Engineer: A histidine follows a pair of glycines in a loop of our target, riboflavin synthase from a gammaproteobacterium, and a nanobody is modelled against it.

The target sequence is: MFSGIVQSLGTIISISEAGEIVTLEVQATEDFTKDLKVGDSVAVDGVCLTLTKSESDRMFFDAVPETLSKTLIKSYTKGTKVNLEPSLKFNDSVGGHIVSGHIHTTGHVNQVEIHGDAKDIVIDAGADWGKFLFEKGYIGINGCSITLGEITEGRFIVHLIPETLRATNLDNLVYGSQVNLEFDQNTITVVETTERILRDQAK

The starting nanobody is: QVQLQESGGGLVQAGGSLRLSCAASGSIFSLALSGWYRQAPGKQREFVAISDSVISAYAGSVKGRFTISRDNAKNTVYLQMNSLEPEDTAVYYCNVEFGDDEYWGQGTQVTVSA

Computed backbone of the complex, before any changes:
């Protein structure tokens, strides 16, 4: 369970395949890794992964086929910048939107508009996911909890303030960039409840 | 840790209105999924309404008559009940969900006389 507030940027150092498993080596800082233990969960671009090995500022994770099918992990290369957040601890304060770290799908950037030190970005999540998008709702983008702006079918705009752009890899997004997307579970629940009620009434 | 206190129940004539309130203790209310359920005597608890503060869903039997709303500054969820019918007679329960945690109030009685 994560807050959707990125704590550090990391860099992909290596990606290796062994059968159907992908192993990621991610460089962070010693400060980020110092309190992590093998078995801990870390959000890597919003993907909840289990730490299998940690050495100084380096972290290793295994990604299974289900995770690979729903996320951008297969497309990462050496040097890819990723957002990092450690899982919430029992004593942590929750100040933001709760995210699970279970990515639903990937989307792509359709437009980038620069406004001084801020950016407006249009992202296409695909038509099938449009029912979960509502203006002023929330979405996880590469592990960042972001407020949704205007919605058009399966496309949405986000207004990224300078602090978010400085702290995350969202400043690197250009036309055609892909992102990991996690929809708001509360919104999914309301939509699915509505669909269930409508099905029951059609009997 | 989170405690819910319902209020606003009572006796009302058919066609009348009531507004239920559910005050939550705790700091996470603005991020929670909030809802109302009801249980008539001898029946199973049934869904009435839920909201995530952006969108809402309603049971078919109450759609158009009931409105769920919330005031995040007061950590309170409301159920405005209009055009009440005798079939709306039940104990109404407030429900709040946050992450894997679920909280219920003690319930408030609503009685609609013919």
């Amino acid at each position: 369970m994560f807050s959707g507030i990125v704590q550090s940027l990391g860099t992909i150092i290596s990606i290796s395949e062994a059968g159907e498993i992908v192993t990621l080596e991610v460089q962070a800082t010693e400060d980020f890794t110092k309190d992590l233990k093998v078995g801990d969960s870390v959000a890597v671009d919003g993907v909840c992964l289990t730490l299998t090995k940690s050495e100084s500022d380096r972290m290793f994770f295994d990604a299974v086929p289900e995770t690979l099918s729903k996320t951008l992990i297969k497309s990462y290369t050496k040097g890819t910048k990723v957002n990092l957040e450690p899982s919430l601890k029992f004593n942590d304060s929750v100040g933001g939107h709760i995210v699970s770290g279970h990515i639903h799908t990937t989307g792509h950037v359709n437009q980038v508009e620069i406004h001084g030190d801020a950016k407006d970005i249009v992202i296409d999540a695909g038509a099938d996911w449009g029912k979960f998008l509502f203006e002023k709702g929330y979405i996880g983008i590469n592990g960042c909890s972001i407020t949704l702006g205007e919605i058009t079918e399966g496309r949405f705009i986000v207004h990224l303030i300078p602090e978010t752009l400085r702290a995350t890899n969202l400043d690197n997004l250009v036309y055609g960039s892909q992102v990991n997307l996690e929809f708001d579970q509360n919104t999914i629940t309301v939509v699915e409840t509505t669909e269930r009620i409508l099905r029951d009434q059609a009997k | 840790q989170v405690q819910l206190q319902e209020s606003g129940g009572g006796l009302v004539q058919a066609g009348g209105s009531l507004r239920l309130s559910c005050a939550a203790s705790g700091s996470i209310f603005s991020l929670a999924l909030s809802g109302w359920y009801r249980q008539a005597p001898g029946k199973q608890r049934e869904f009435v309404a839920i909201s995530d503060s952006v969108i809402s869903a309603y049971a078919g039997s109450v759609k158009g008559r009931f409105t769920i709303s919330r005031d995040n500054a007061k950590n309170t969820v409301y159920l405005q009940m209009n055009s009440l019918e005798p079939e709306d007679t039940a104990v109404y329960y407030c429900n709040v969900e946050f992450g894997d945690d679920e909280y219920w109030g003690q319930g408030t009685q609503v009685t609609v006389s013919a």

How do they meet?

Analyst: Every structure and outcome here is a computer prediction, not a measurement. Numbering runs sequentially along each chain, with no antibody scheme. The site includes the target's His97 loop, the stretch from Phe134 to Tyr138, and a helix starting at Asn186. The binder's CDR1 and CDR3 meet the loop, while CDR2 and framework Phe47 lie along the helix. Each round changes the best binder so far, the template.

Engineer: What does Y58R in CDR2 do?

Analyst: It is predicted to be neutral, so the template stays. Tyrosine and arginine both only graze target Ile197, which suggests little opportunity for either. Binder Val54 picks up target Lys136 without evident benefit.

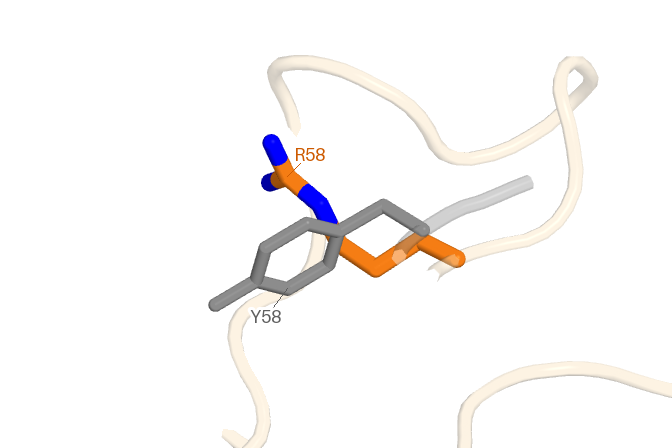
Close-up of Y58R, with no target residue near enough to draw; throughout the close-ups, old side chains are gray, new ones orange and target residues blue. These views use one predicted model apiece and draw its polar contacts as dashes; only those that persist from model to model count as bonds in the text.

Engineer: And S51A, also in CDR2?

Analyst: That is expected to help, and it enters the template. Alanine, like serine, just brushes target Val190. Nearby, binder Val54 gains target Lys136 and binder Ala57 gains target Thr193. Removing the hydroxyl may let CDR2 settle against the helix.

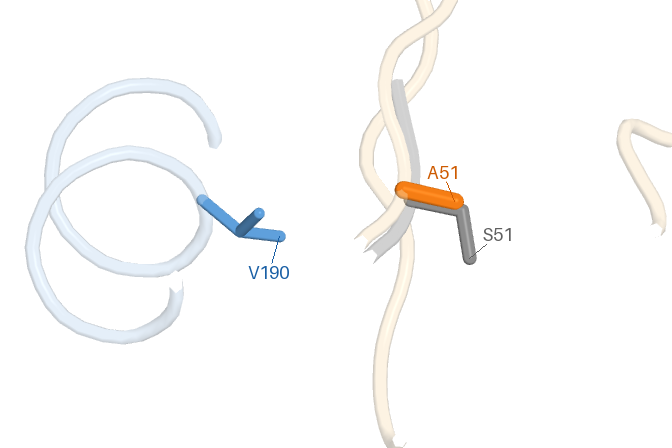
Close-up of S51A with target Val190.

Engineer: What about D52T with A59Y in the same loop?

Analyst: The pair ranks lower and is dropped. Binder Asp52 hydrogen-bonds to the side chain and backbone of target Thr187 and rests against Asn186 and Val190, despite the like charge of nearby Asp184. Threonine keeps only Asn186. Position 59 remains marginal, and binder Ala57 loses target Thr193 and Thr194. Either change could be responsible.

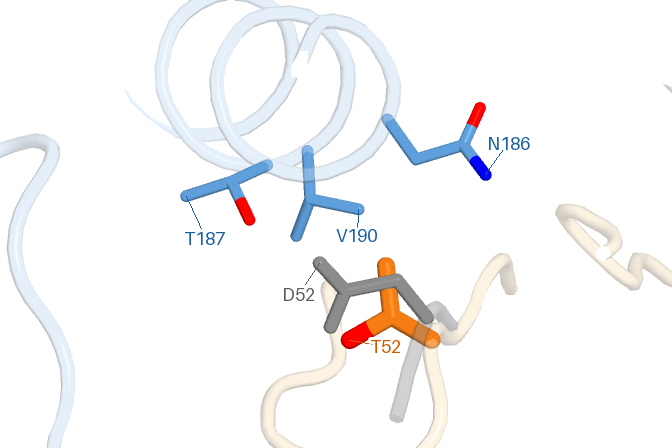
Close-up of D52T with target Asn186, Thr187 and Val190.

Engineer: How do L31A in CDR1 and E97K in CDR3 fare?

Analyst: They come out ahead in the prediction, and both are kept. Binder Leu31 leans on target Val94, whereas alanine sits against Gly96 and His97, preserving the backbone hydrogen bond to Asn186. Binder Ala57 loses target Thr194. A small side chain may suit the glycine-rich loop, but the charge reversal at binder position 97 could also matter, even without steady contact.

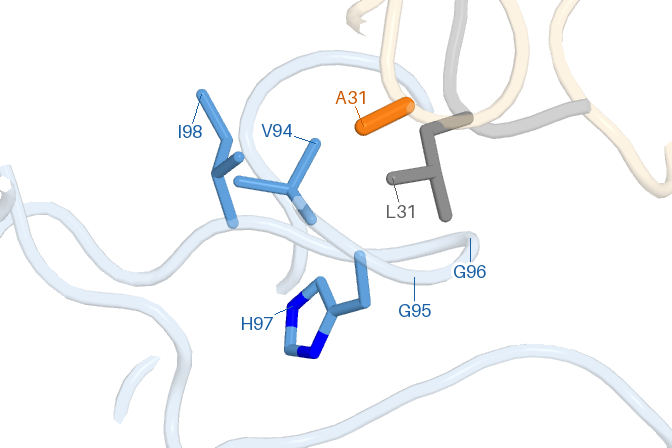
Close-up of L31A with the target loop from Val94 to Ile98.

Engineer: What happens with S30T and L33N in CDR1?

Analyst: They are predicted to be strongly deleterious and are discarded. In the template, Ser30 hydrogen-bonds to the backbone of target Gly95, and Leu33 lies against target Asn186 and Thr189. The variant has no reliable placement, so its contacts can't be read. Making the leucine polar is a plausible cause, though this round can't separate the changes.

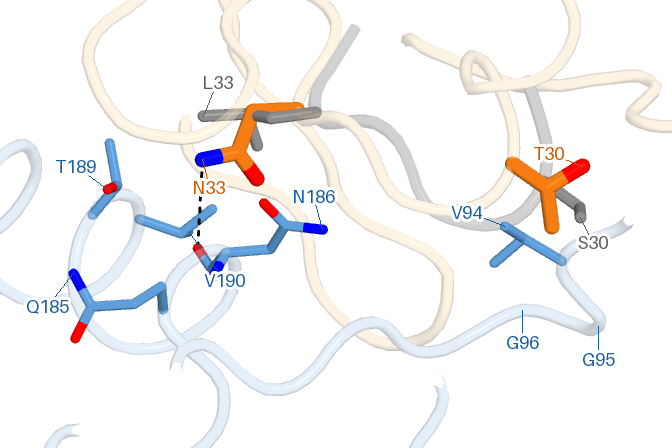
Close-up of L33N and S30T, with target residues including Gly95, Asn186 and Thr189.

Engineer: And F98V with G99A in CDR3?

Analyst: The template stays, because these rank much lower. Binder Phe98 covers target Met1 and Ile98, and binder Gly99 skims Met1. Neither replacement holds a steady contact, and binder Ala31 loses target His97. Valine may be too short for this hydrophobic patch, or losing glycine may restrict the loop.

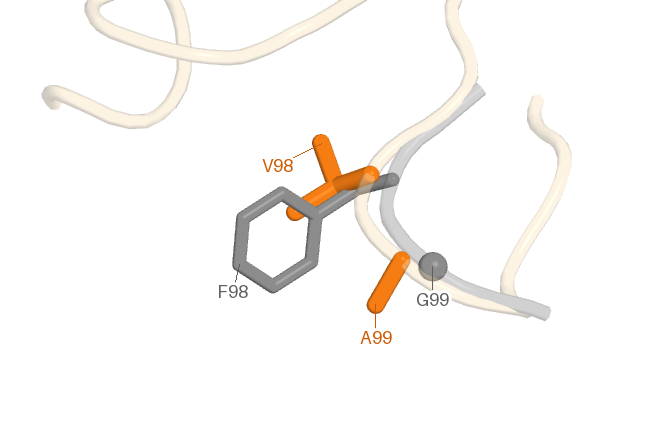
Close-up of F98V and G99A, with the old binder overlaid on the new pose and no target residue near enough to draw.

Engineer: What do I28F and S34V do around CDR1?

Analyst: Together they are computed to be favorable, and both join the template. The contacts don't explain it: binder position 28 only grazes target Val94 either way, and position 34 has no lasting contact. An effect on the nanobody's own packing is possible.

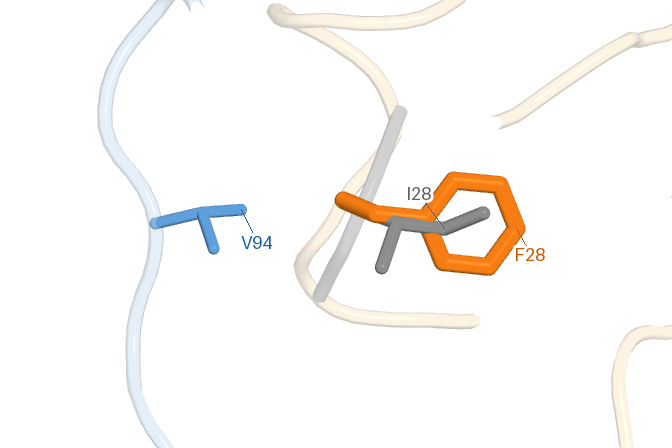
Close-up of I28F with target Val94.

Engineer: What about L33S alone?

Analyst: It is expected to hurt badly and is not kept. The leucine's fit against target Asn186 and Thr189 gives way to a complex with no dependable pose. This isolates binder position 33 and agrees with the asparagine round. Although both target residues are polar, their carbon atoms apparently favor a sizeable nonpolar partner.

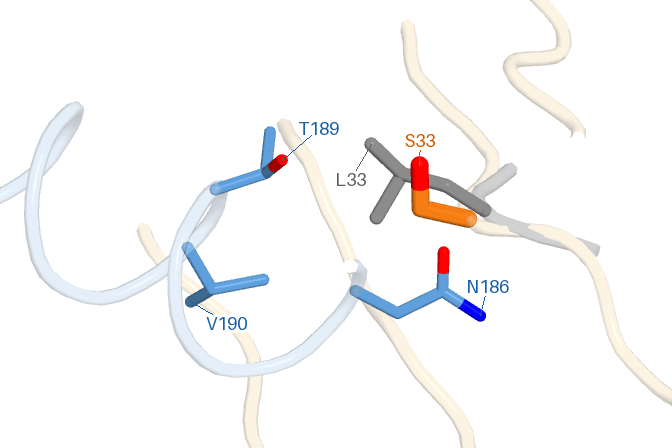
Close-up of L33S with target Asn186, Thr189 and Val190.

Engineer: How about S53I and V54F in CDR2?

Analyst: They come out far behind in the prediction, leaving the template unchanged. Isoleucine loses the light touch of binder Ser53 on target Tyr138. Binder Val54 meets target Phe134, Lys136 and Gly137, but phenylalanine keeps only the latter two. Binder Asp52 also loses its packing against target Thr187. The combined bulk may displace this turn.

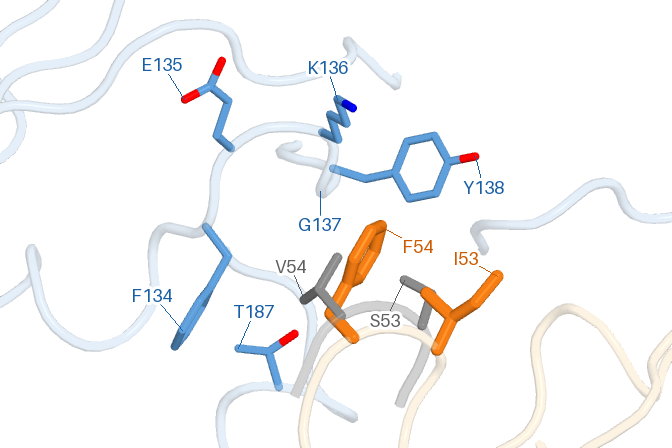
Close-up of V54F and S53I with target Phe134 through Tyr138 and Thr187.

Engineer: And A32P in CDR1 with D52Y?

Analyst: That combination is computed to be highly unfavorable and is set aside. Binder Ala32 lies at the edge of target Asn186, and binder Asp52 is tucked against the start of the helix. The variant cannot be placed with confidence. Proline might distort CDR1, or tyrosine might crowd the helix.

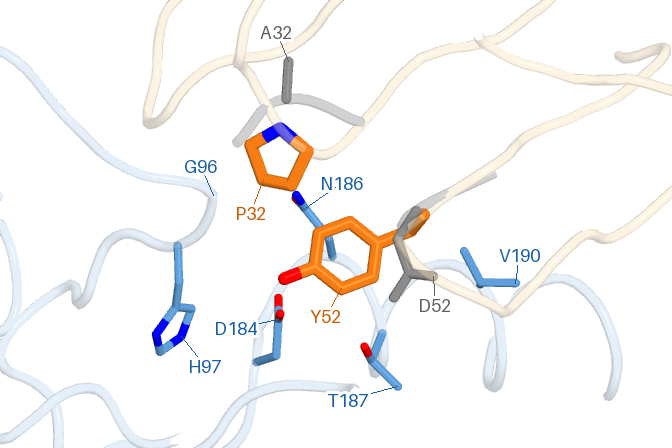
Close-up of D52Y and A32P overlaid on the earlier pose, with target residues including Asp184, Asn186 and Thr187.

Engineer: What comes of I55L in CDR2 and G99F in CDR3?

Analyst: They rank lower, so neither is carried forward. Leucine retains the isoleucine's contacts with target Phe134 and Val190. The new phenylalanine reaches target Met1, Ile98, Val99 and Ser100, well beyond the glycine. However, binder Ala57 loses target Thr193, and binder Phe98 loses target Val94. Extra contact in one place may come at the expense of fit elsewhere.

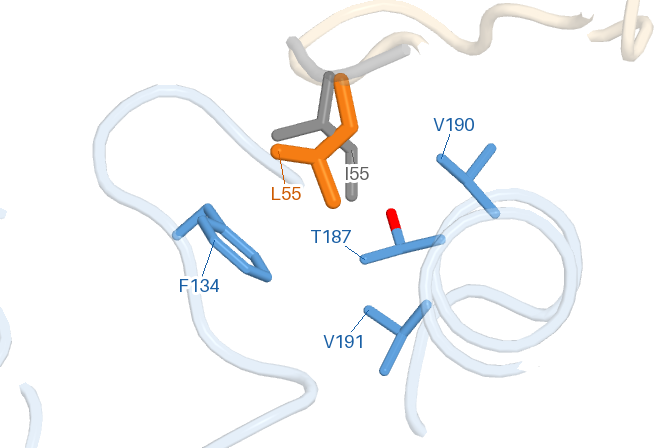
Close-up of I55L with target Phe134, Thr187, Val190 and Val191.

Engineer: What does A32F do by itself?

Analyst: The prediction is neutral, and the template keeps alanine. Both side chains merely brush target Asn186, so there seems to be room for bulk but no reward. Binder Ser30 loses its hydrogen bond to target Gly95, and binder Phe98 loses target Val94, with little net cost.

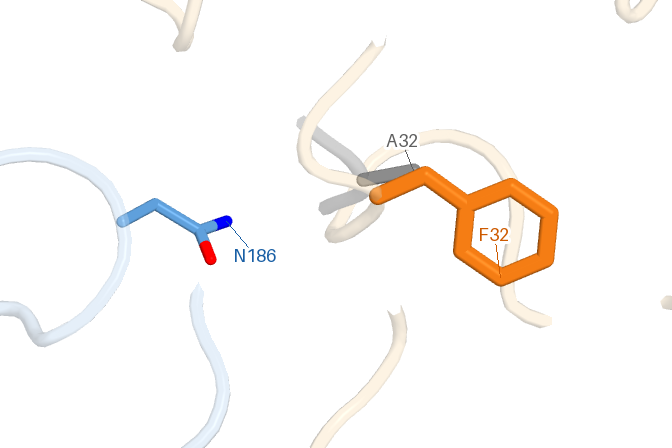
Close-up of A32F with target Asn186.

Engineer: And D52T paired with A57L in CDR2?

Analyst: This is predicted to be severely deleterious and is dropped. Threonine again keeps only target Asn186. Leucine adds target Thr194 to the alanine's Thr193, and binder Ile55 gains target Thr187. But binder Phe47 loses target Thr193, and binder Ile50 loses target Thr189. The longer side chain may lift its neighbors off the helix, though threonine could share the blame.

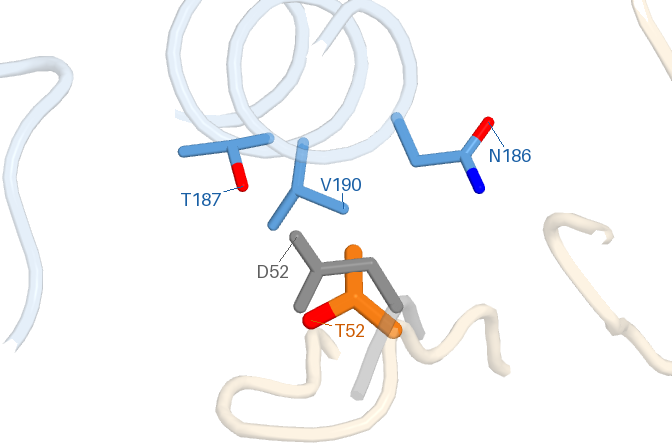
Close-up of D52T with target Asn186, Thr187 and Val190.

Engineer: What about D52G with S53A?

Analyst: They rank level with the template, which stays. Glycine gives up the hydrogen bonds to target Thr187 and only skims Asn186 and Val190, while alanine makes firmer contact with target Tyr138. Binder Ser30 loses its bond to target Gly95, and binder Val54 loses target Gly137. Relief from the charge of target Asp184, or the alanine's packing, may offset these losses.

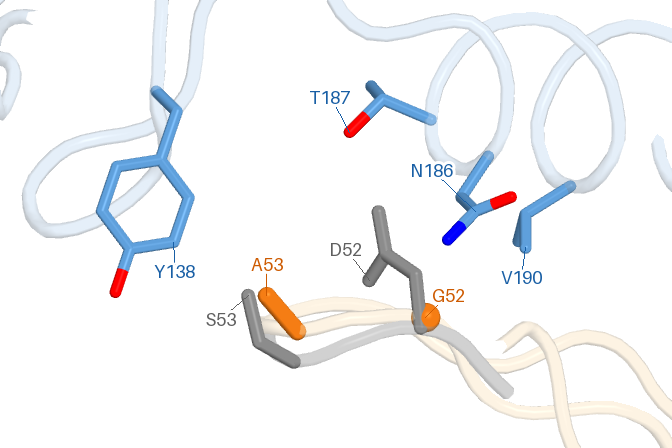
Close-up of D52G and S53A with target Tyr138, Asn186, Thr187 and Val190.

Engineer: And D52S with S56T in CDR2?

Analyst: These are predicted to be neutral and are not adopted. Serine at 52 keeps only target Asn186, and position 56 still grazes target Val190 and Thr194. Binder Ile55 gains target Thr187, while binder Val54 loses target Lys136. The threonine variants lose the same hydrogen bonds, so that loss alone seems not to explain their lower ranking. Their branching or their accompanying changes might.

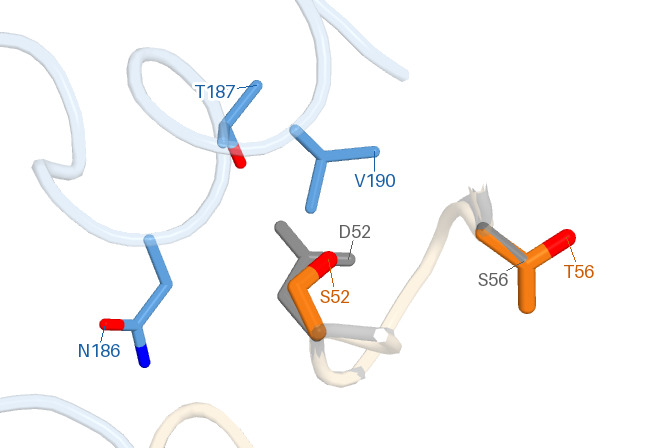
Close-up of D52S and S56T with target Asn186, Thr187 and Val190.

Engineer: Which design is best overall?

Analyst: The template carrying I28F, L31A, S34V, S51A and E97K. It ranks far higher than the start, and its interface is predicted with confidence.

Its sequence is: QVQLQESGGGLVQAGGSLRLSCAASGSFFSAALVGWYRQAPGKQREFVAIADSVISAYAGSVKGRFTISRDNAKNTVYLQMNSLEPEDTAVYYCNVKFGDDEYWGQGTQVTVSA

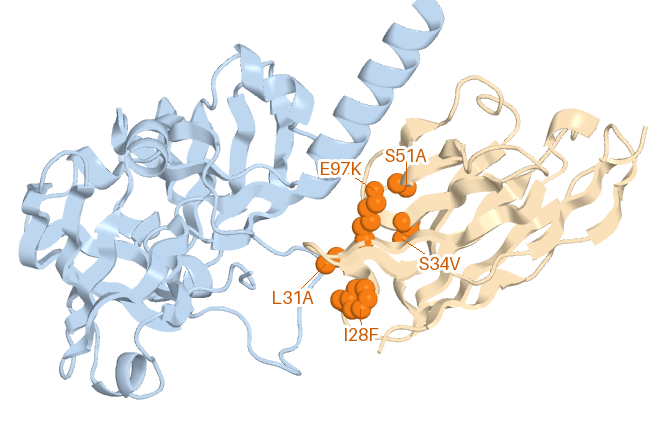
The whole final complex, with the target pale blue, the binder pale orange and side chains that differ from the start as orange spheres.

Engineer: So what does this target want from a binder?

Analyst: The predictions favor nonpolar cover along the target helix. Binder Leu33 against target Asn186 and Thr189 has the clearest support, with binder Phe47, Ile50, Ile55 and a small Ala57 continuing the surface. Binder Val54 and Ile55 meet target Phe134. At the target's His97 loop, the favored design offers a small Ala31 and an aromatic Phe98 that also reaches target Met1. Alanine is favored over serine at binder position 51, and position 52 appears to accept aspartate, glycine or serine.

The predictions argue against small polar side chains at binder position 33. On evidence from paired changes only, they also discourage shrinking Phe98, replacing Gly99, placing threonine or tyrosine at 52, proline at 32, or extra bulk at 53, 54 and 57.